# An antibody interface on LysW

The antibody covered a surface of the bacterial lysine biosynthesis protein LysW made of short strands and their connecting loops, with both hydrophobic and acidic side chains. Nothing was measured: the structures were computed, and each effect came from comparing modelled interfaces.

Target sequence: MFTTICPECHVQILIGSDPYIGQKVACPSCKIPLEIVWLFPLSLGYLEEDTLSSPSIIQVDEELHSLGS

Starting antibody Fv: VH: EVQLVESGGGLVQPGGSLRLSCAASGFTFRRYFMNWVRQAPGKGLEWVSYIDQIGIDIYYADSVKGRFTISRDNAKNSLYLQMNSLRAEDTAVYYCARLDVRSGGIHPFDHWGQGTLVTVSS VL: DIQLTQSPSSLSASVGDRVTITCQASQDISTRLNWYQQKPGKAPKLLIYDASKLHTGVPSRFSGSGSGTDFTFTISSLQPEDIATYYCQQFDYSPPPTFGGGTKVEIK

Backbone model:
């Protein structure tokens, strides 16, 4: 059984016995969507891109130049 | 606009120490793996180290293990490389690079800083 | 560690030529190979990820293909601004990530 640490809230997450890169995992505590990015060691990445509070491709292109990605 | 700005490079004698910094802006720094990659003059790219989002998973190239220490301060959006026991072969431009670890298990270095030069010479 | 062997180490071509660079991995890495461009005096820039996907803002004359151990990077019509060194890089399921030795592209 493989386990790892949630990068957002730091609780332990149980992955199981057959992890694979790209496997989607939700933190059982904070519910943030994650995915497996490495196996050795078993590591998690954030599934969703860091975005602004009201993201839209059209709105981002037109209105939010100063906020970065 | 994602920005990464390295600093702290300079001339140092063999056996000396130097601390590099990388200031990050334009993204949520605490959510990304960060890396150091170096390039000796006239040579190719060599990965040096990475650190995960929270500083638990840390890896080093064999050539620097025991001498270099990567760290991060998420409150200051900063990445560091402490370099001890420097050798002439550590002479390189050192780049800070962000690892894109989002979807699909694909891990490119999608943003790089301009680099900072470290010269180790008598 | 996974070794990446790039060929050729350098090449010269005329504007408008098709340029092909190869990268061979020492083991099967599926499509987990990326390509970078580095112009003289500048930091590397991501061009291609996941063997064949264009990074945002990259001109369509750049392309990549391959899977397993054999990968190809192509510039369909070489432009003067494409003078650079190109690197392949793998980041499979475990560290360390590794780079190919680079291919220097010049205009003759």
């Amino acid at each position: 059984m493989f386990t790892t640490i949630c990068p957002e809230c730091h609780v332990q997450i149980l992955i199981g016995s057959d992890p694979y890169i790209g496997q989607k995992v939700a933190c059982p505590s904070c519910k943030i969507p994650l995915e497996i990015v490495w196996l050795f060691p078993l590591s998690l990445g954030y599934l969703e891109e860091d975005t602004l509070s009201s993201p839209s491709i059209i709105q981002v292109d037109e209105e939010l130049h100063s906020l970065g990605s | 606009e994602v920005q990464l700005v390295e600093s702290g490079g300079g001339l140092v004698q063999p056996g000396g120490s130097l601390r590099l910094s990388c200031a990050a802006s334009g993204f949520t720094f605490r959510r990304y793996f960060m890396n150091w990659v170096r390039q000796a003059p006239g040579k190719g790219l060599e990965w040096v180290s990475y650190i995960d989002q929270i500083g638990i998973d840390i890896y080093y190239a064999d050539s620097v293990k025991g001498r270099f220490t990567i760290s991060r301060d998420n409150a200051k959006n900063s990445l560091y490389l402490q370099m001890n026991s420097l050798r002439a072969e550590d002479t390189a431009v050192y780049y800070c690079a962000r690892l894109d670890v989002r979807s699909g298990g694909i891990h490119p270095f999608d943003h790089w800083g301009q680099g900072t030069l470290v010269t180790v010479s008598s | 560690d996974i070794q990446l062997t790039q060929s050729p180490s350098s090449l010269s071509a005329s504007v408008g030529d098709r340029v092909t660079i190869t990268c061979q991995a020492s083991q099967d890495i599926s499509t987990r190979l990326n390509w970078y461009q580095q112009k003289p005096g500048k930091a590397p820039k991501l061009l291609i990820y996941d063997a064949s996907k264009l990074h945002t803002g990259v001109p369509s004359r750049f392309s990549g293909s391959g899977s397993g151990t054999d990968f190809t990077f192509t510039i369909s019509s070489l432009q003067p601004e494409d003078i650079a060194t190109y690197y392949c890089q793998q980041f499979d399921y475990s560290p360390p990530p590794t780079f190919g030795g680079g291919t220097k592209v010049e205009i003759k």

Numbering is sequential along each chain. Antibody residues are marked heavy or light, and all others belong to the target. Each trial was compared with the parent, the best design up to then.

## The Phe40 and Pro7 patches

Trial 1, light p.Ser94Gly, removed a side chain resting on Phe40. Predicted binding went up, and the variant became the parent. The glycine only grazed Trp38 and Phe40, and heavy Asp57 lost its hydrogen bond to Ser43, so the benefit may have come from backbone freedom.

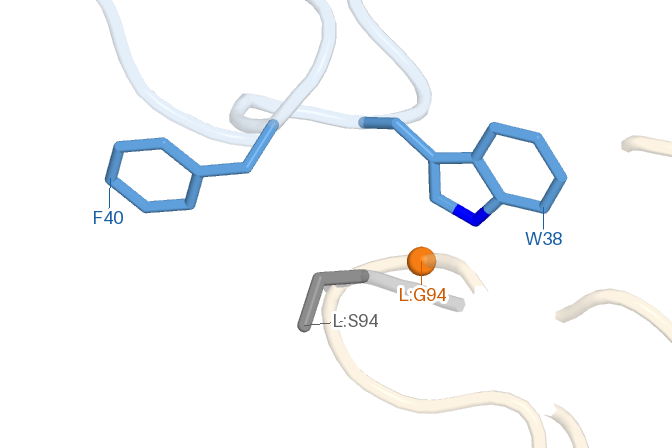
Light p.Ser94Gly near Trp38 and Phe40, with the old binder laid onto the new pose (old side chain gray, new orange, target blue). Each close-up shows one of several predicted models, with close polar atoms joined by dashes; the text goes by what most predictions agree on, which may be fewer bonds.

Trial 2, heavy p.Ile54Val, shortened a residue touching Ile5, Pro7 and His10. Modelled binding appeared diminished. Valine no longer reached Ile5, suggesting that isoleucine's extra carbon helped cover this patch.

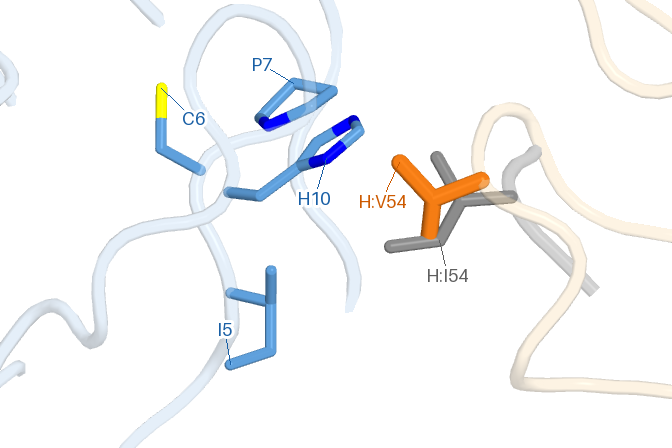
Heavy p.Ile54Val beside Ile5, Pro7 and His10.

## The acidic edge

Trial 3 was heavy p.Thr28Tyr/p.Arg31Tyr/p.Tyr59Asn. Heavy Thr28 had hydrogen-bonded to Asp50, heavy Arg31 had paired with Glu8 and leaned on Tyr46, and heavy Tyr59 had covered Pro41. The variant showed far poorer predicted binding. No reliable pose emerged, and the mutations' effects could not be separated.

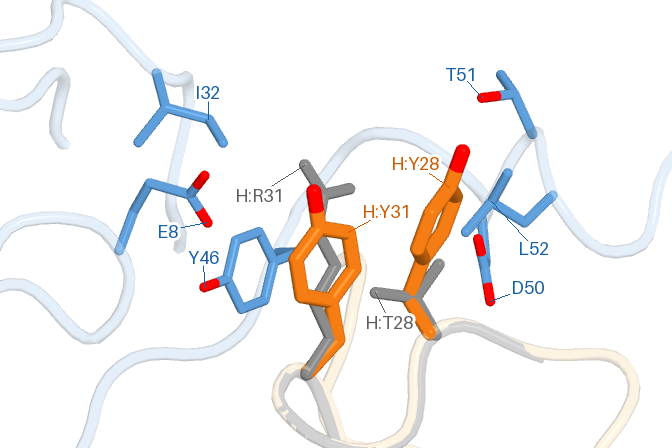
Heavy p.Thr28Tyr/p.Arg31Tyr laid onto the parent's pose near Glu8, Tyr46 and Asp50.

Trial 4, heavy p.Arg30Lys, altered another salt-bridge partner of Glu8. Computed binding went down. Lysine kept the bridge, so charge alone seemed insufficient; arginine's broader guanidinium group may have suited the carboxylate better.

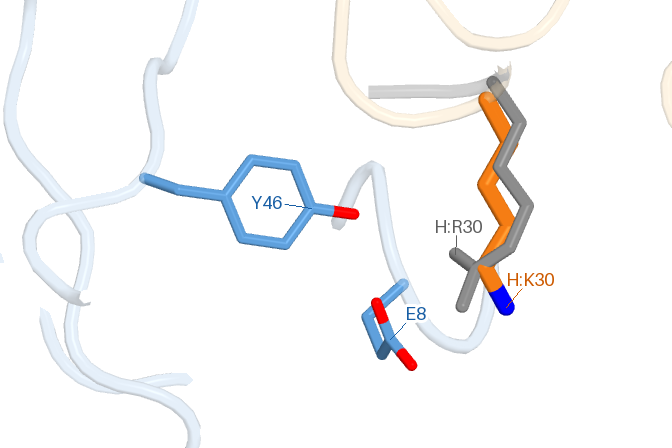
Heavy p.Arg30Lys with Glu8 and Tyr46.

Trial 5, heavy p.Thr28Val/p.Leu99Val, changed the threonine bonded to Asp50 and a leucine lying against Trp38. Predicted binding appeared weakened. Heavy Val28 touched Asp50 and Leu52 but kept only the backbone hydrogen bond, while heavy Val99 fell short of the target. Heavy Tyr32 gained a bond to Asp50, and heavy Gly104 lost one to Glu35. Either the missing hydroxyl or the shorter side chain could have been responsible.

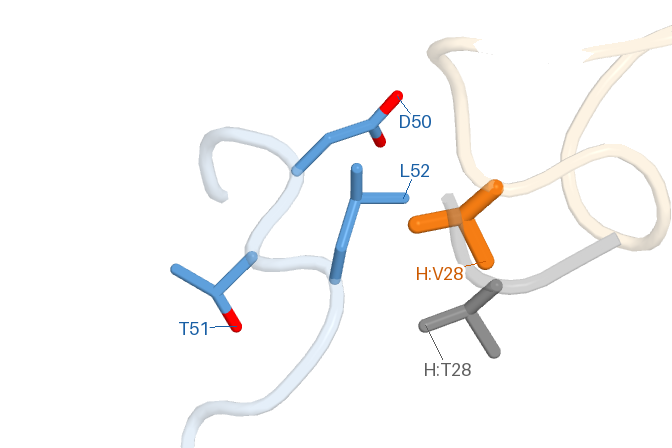
Heavy p.Thr28Val near Asp50 and Leu52.

Trial 6 combined heavy p.Arg30His/p.Phe33Ile with light p.Arg32Met. The original residues had respectively bridged to Glu8, contacted Trp38 and Ser43, and brushed Ile21. The variant showed poorer modelled binding. Its placement was uncertain, leaving the cause unresolved.

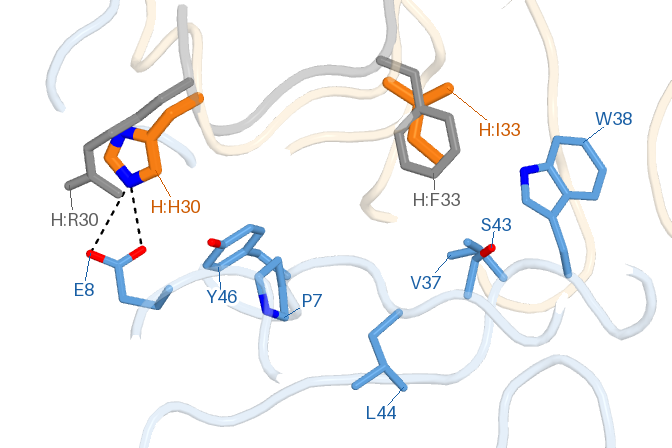
Heavy p.Arg30His/p.Phe33Ile near Glu8, Trp38 and Ser43.

## Around Trp38

Trial 7 joined heavy p.Arg102Lys to light p.Tyr93Asn. The arginine had lain loosely by Glu35, and the tyrosine by Ile21, Trp38, Leu39 and Phe40. Predicted binding rose, and both mutations entered the parent. Light Asn93 settled against Ile21 and Leu39 and hydrogen-bonded to the Leu39 backbone, while heavy Lys102 made no lasting contact. The small amide plausibly fitted better, though it was not tested alone, and heavy His107 lost its bonds to Val37 and Trp38.

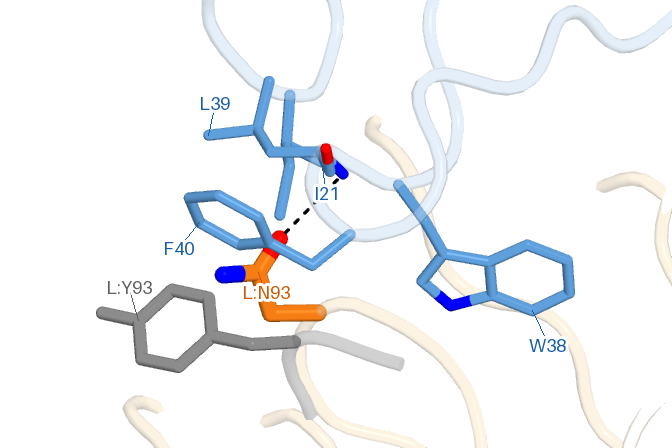
Light p.Tyr93Asn among Ile21, Trp38, Leu39 and Phe40.

Trial 8, heavy p.His107Leu, replaced a ring lying on Val37 and Trp38. Computed binding appeared essentially unaffected, and the parent stayed. Leucine touched only Val37, suggesting that the imidazole was dispensable here.

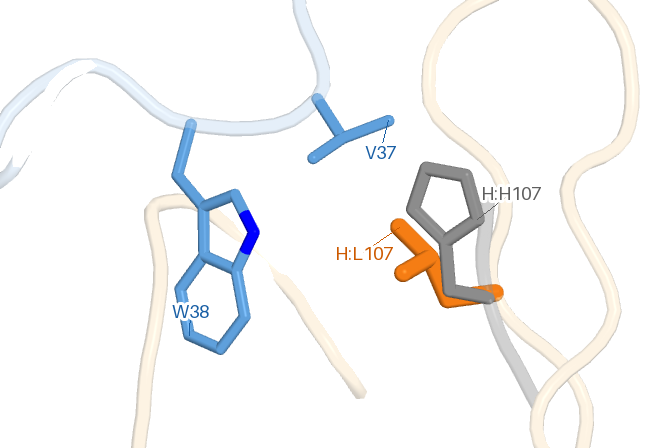
Heavy p.His107Leu beside Val37 and Trp38.

Trial 9, heavy p.Tyr50Ile, exchanged another ring that met Trp38. The variant showed poorer predicted binding. Isoleucine still touched Trp38, and light Pro95 joined it, but a branched side chain probably matched the flat indole less well.

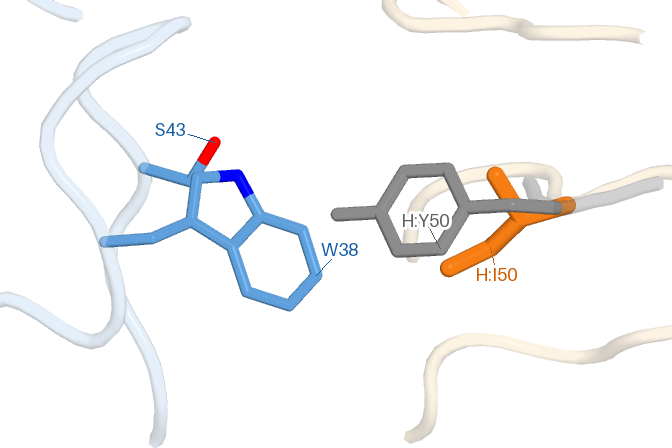
Heavy p.Tyr50Ile with Trp38 and Ser43.

Trial 10 combined heavy p.Phe27Asn/p.Val101Ala with light p.Gly94Ser. All three sites had made faint contacts: the first with Asp50, Leu52 and Ser53, the second with Tyr46, and the third with Trp38 and Phe40. Modelled binding fell sharply. No dependable pose was found. Restoring the serine undid trial 1, but its share of the loss was unknown.

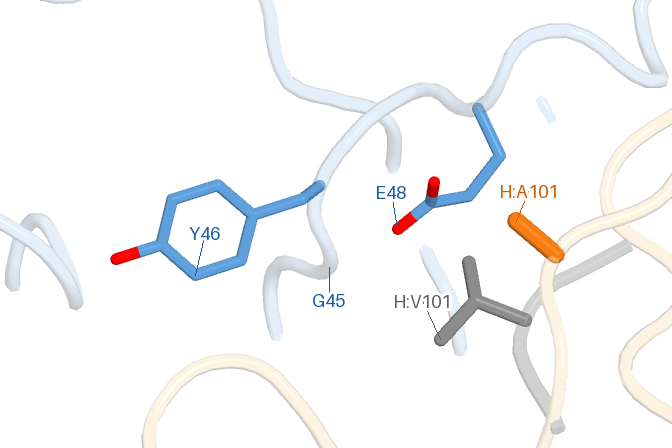
Heavy p.Val101Ala near Gly45 and Tyr46.

Trial 11, light p.Asn93Phe/p.Gly94Asn, changed the asparagine contacting Ile21 and Leu39 and the glycine skimming Trp38 and Phe40. Predicted binding appeared greatly diminished. Light Phe93 kept Ile21 but lost the Leu39 hydrogen bond, and light Asn94 only brushed Trp38. Heavy Arg31 also lost its bridge to Glu8, so the bulkier loop may have shifted the whole antibody.

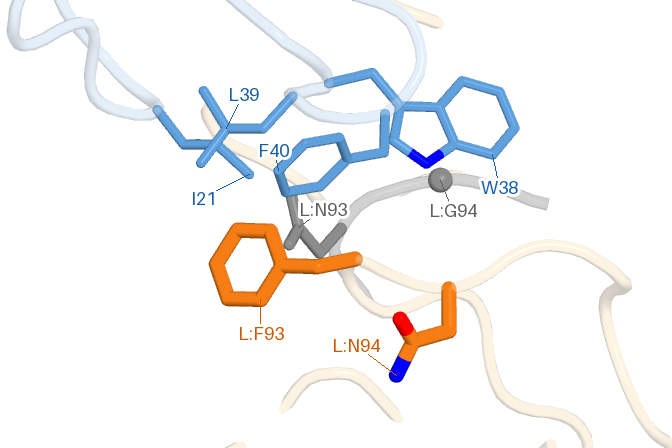
Light p.Asn93Phe/p.Gly94Asn near Ile21, Trp38, Leu39 and Phe40.

## Glu8, Val37 and the periphery

Trial 12, heavy p.Arg31Leu, replaced the arginine that paired with Glu8 and rested on Tyr46. The variant showed much poorer computed binding. It had no trustworthy pose. Leucine cannot form a salt bridge, and this single mutation suggested that the arginine was an anchor.

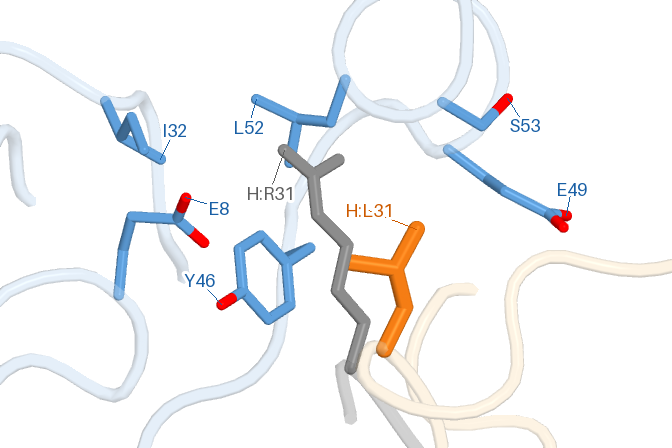
Heavy p.Arg31Leu near Glu8 and Tyr46.

Trial 13 combined heavy p.Gly105Ala/p.His107Leu with light p.Phe91Tyr. The glycine backbone had bonded to Glu35, the histidine had covered Val37 and Trp38, and the phenylalanine had touched Trp38. Predicted binding went up, and all three were carried forward. Heavy Ala105 met Val37, heavy Leu107 covered Val37 and Trp38, and light Tyr91 and light Pro95 lay against Trp38. The leucine alone had been neutral, so the gain probably needed at least one of the other mutations.

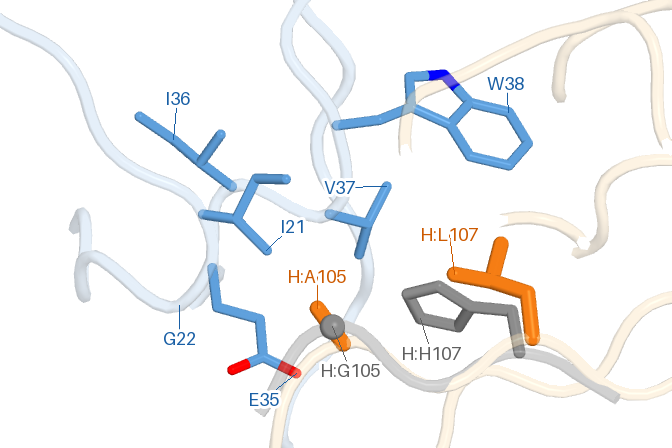
Heavy p.Gly105Ala/p.His107Leu by Glu35, Val37 and Trp38.

Trial 14, light p.Lys53Arg, changed a residue with no stable target contact. Modelled binding appeared enhanced, making this the parent. Arginine also stayed clear of the target. Light Pro95 newly touched Pro41, but the contacts did not explain the result.

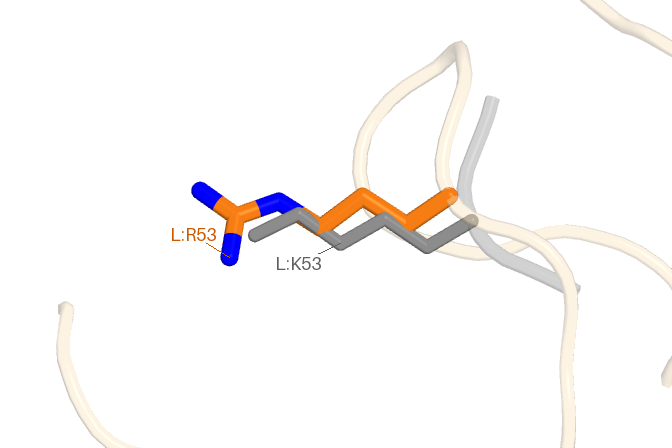
Light p.Lys53Arg, with no target residue close enough to draw.

## The stretch from Glu35 to Leu47

Trial 15, light p.Asn93Arg/p.Gly94Asp, altered two residues that by then only grazed Trp38 and Phe40. The variant showed poorer predicted binding. Light Arg93 touched Ile21 and formed a backbone bond with Leu39, while light Asp94 lay on Phe40 and bonded to its backbone. Trp38 gained contacts with heavy Tyr50 and light Pro97 but lost heavy Leu99 and its bond to the light Tyr91 backbone, perhaps a poor exchange.

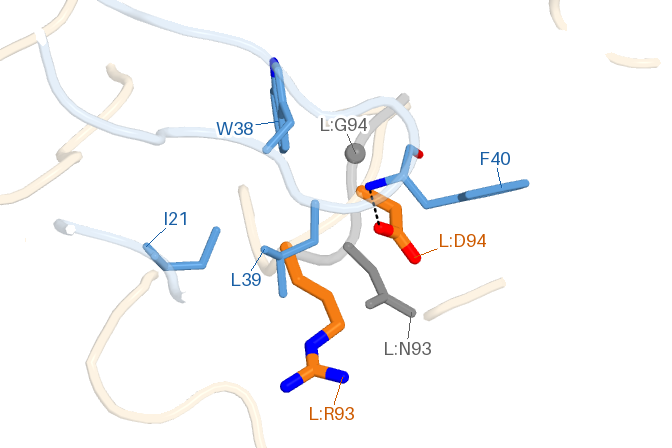
Light p.Asn93Arg/p.Gly94Asp near Ile21, Trp38, Leu39 and Phe40.

Trial 16, heavy p.Tyr50Gln/p.Leu99Ile/p.Ile106Val, changed two residues lying on Trp38 and a third without steady contact. Computed binding dropped steeply. Heavy Gln50 still met Trp38, but neither other residue engaged the target, and heavy Gly104 and heavy Ala105 lost their backbone bonds to Glu35. As in trial 5, a beta-branched residue at heavy 99 may have disturbed the loop, though it was never tested alone.

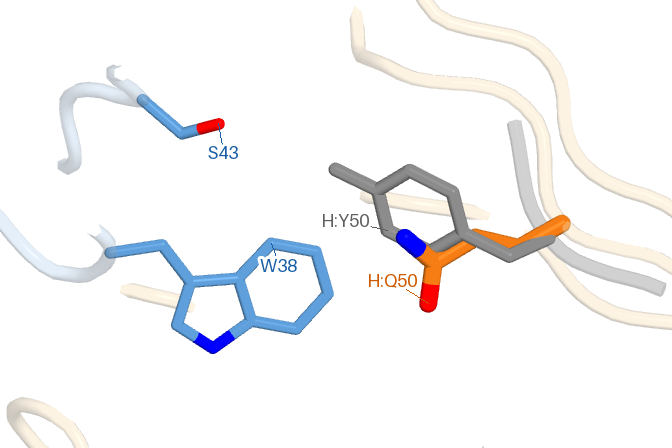
Heavy p.Tyr50Gln with Trp38 and Ser43.

Trial 17, light p.Gly94Met, added a long side chain where glycine had skimmed Trp38 and Phe40. Predicted binding appeared strongly reduced. Methionine did pack against Phe40, yet every variant replacing this glycine had fared worse, suggesting a need for little bulk or a flexible backbone.

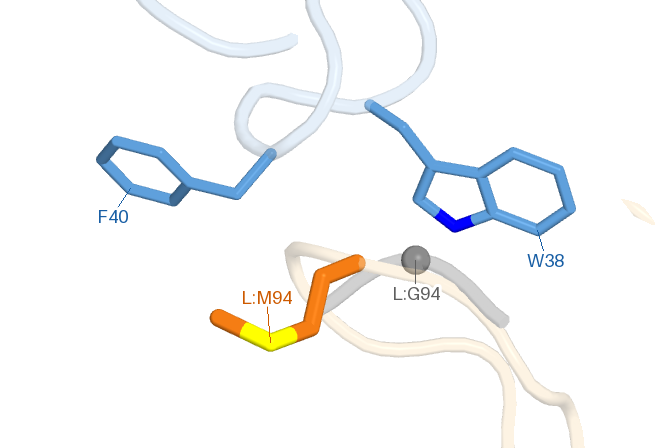
Light p.Gly94Met beside Trp38 and Phe40.

Trial 18, heavy p.Phe27Tyr/p.Val101Phe, changed a ring brushing Asp50 and Leu52 and a valine touching Val37 and Gly45. The variant showed roughly unchanged modelled binding and was not kept. Heavy Tyr27 stayed peripheral, while heavy Phe101 spread across Glu35, Val37, Gly45, Tyr46 and Leu47. The broader contact brought no evident benefit.

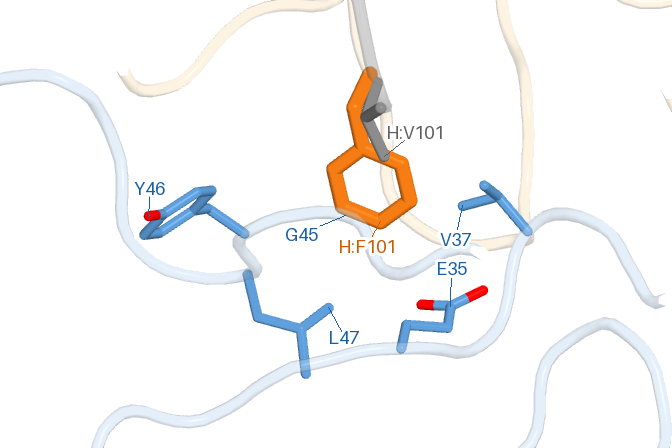
Heavy p.Val101Phe among Glu35, Val37, Gly45, Tyr46 and Leu47.

## The whole interface

The best design came from trial 14 and carried heavy p.Arg102Lys/p.Gly105Ala/p.His107Leu and light p.Lys53Arg/p.Phe91Tyr/p.Tyr93Asn/p.Ser94Gly. Its interface was confidently modelled, and its predicted binding was far better than that of the start.

Final antibody Fv: VH: EVQLVESGGGLVQPGGSLRLSCAASGFTFRRYFMNWVRQAPGKGLEWVSYIDQIGIDIYYADSVKGRFTISRDNAKNSLYLQMNSLRAEDTAVYYCARLDVKSGAILPFDHWGQGTLVTVSS VL: DIQLTQSPSSLSASVGDRVTITCQASQDISTRLNWYQQKPGKAPKLLIYDASRLHTGVPSRFSGSGSGTDFTFTISSLQPEDIATYYCQQYDNGPPPTFGGGTKVEIK

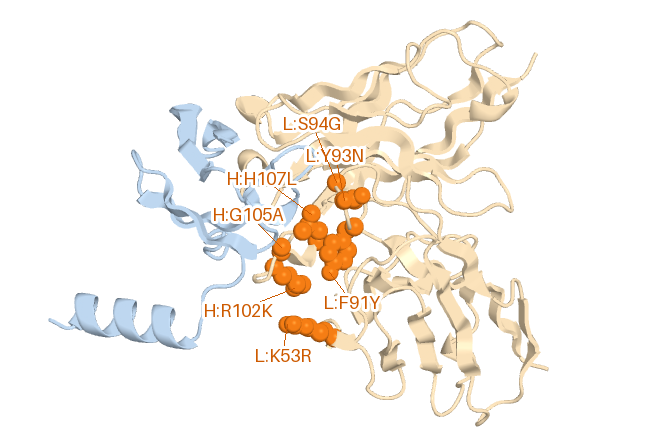
The final complex, with the target pale blue, the binder pale orange and side chains differing from the start as orange spheres.

The predictions favored a hydrophobic enclosure of Val37 and Trp38, with an aromatic ring at heavy 50 and, less certainly, leucines at heavy 99 and 107, alanine at heavy 105 and tyrosine at light 91. Glu8 was best served by arginines at heavy 30 and 31, and the Ile5 patch by isoleucine at heavy 54. The best design also kept hydrogen bonds from heavy Thr28 and heavy Tyr32 to Asp50, and from the backbone of heavy 104 and 105 to Glu35. Beside Phe40, the predictions favored glycine at light 94, tentatively with asparagine at light 93. They argued against giving light 94 a side chain, replacing either arginine facing Glu8, shortening heavy Ile54 or removing the ring from heavy 50.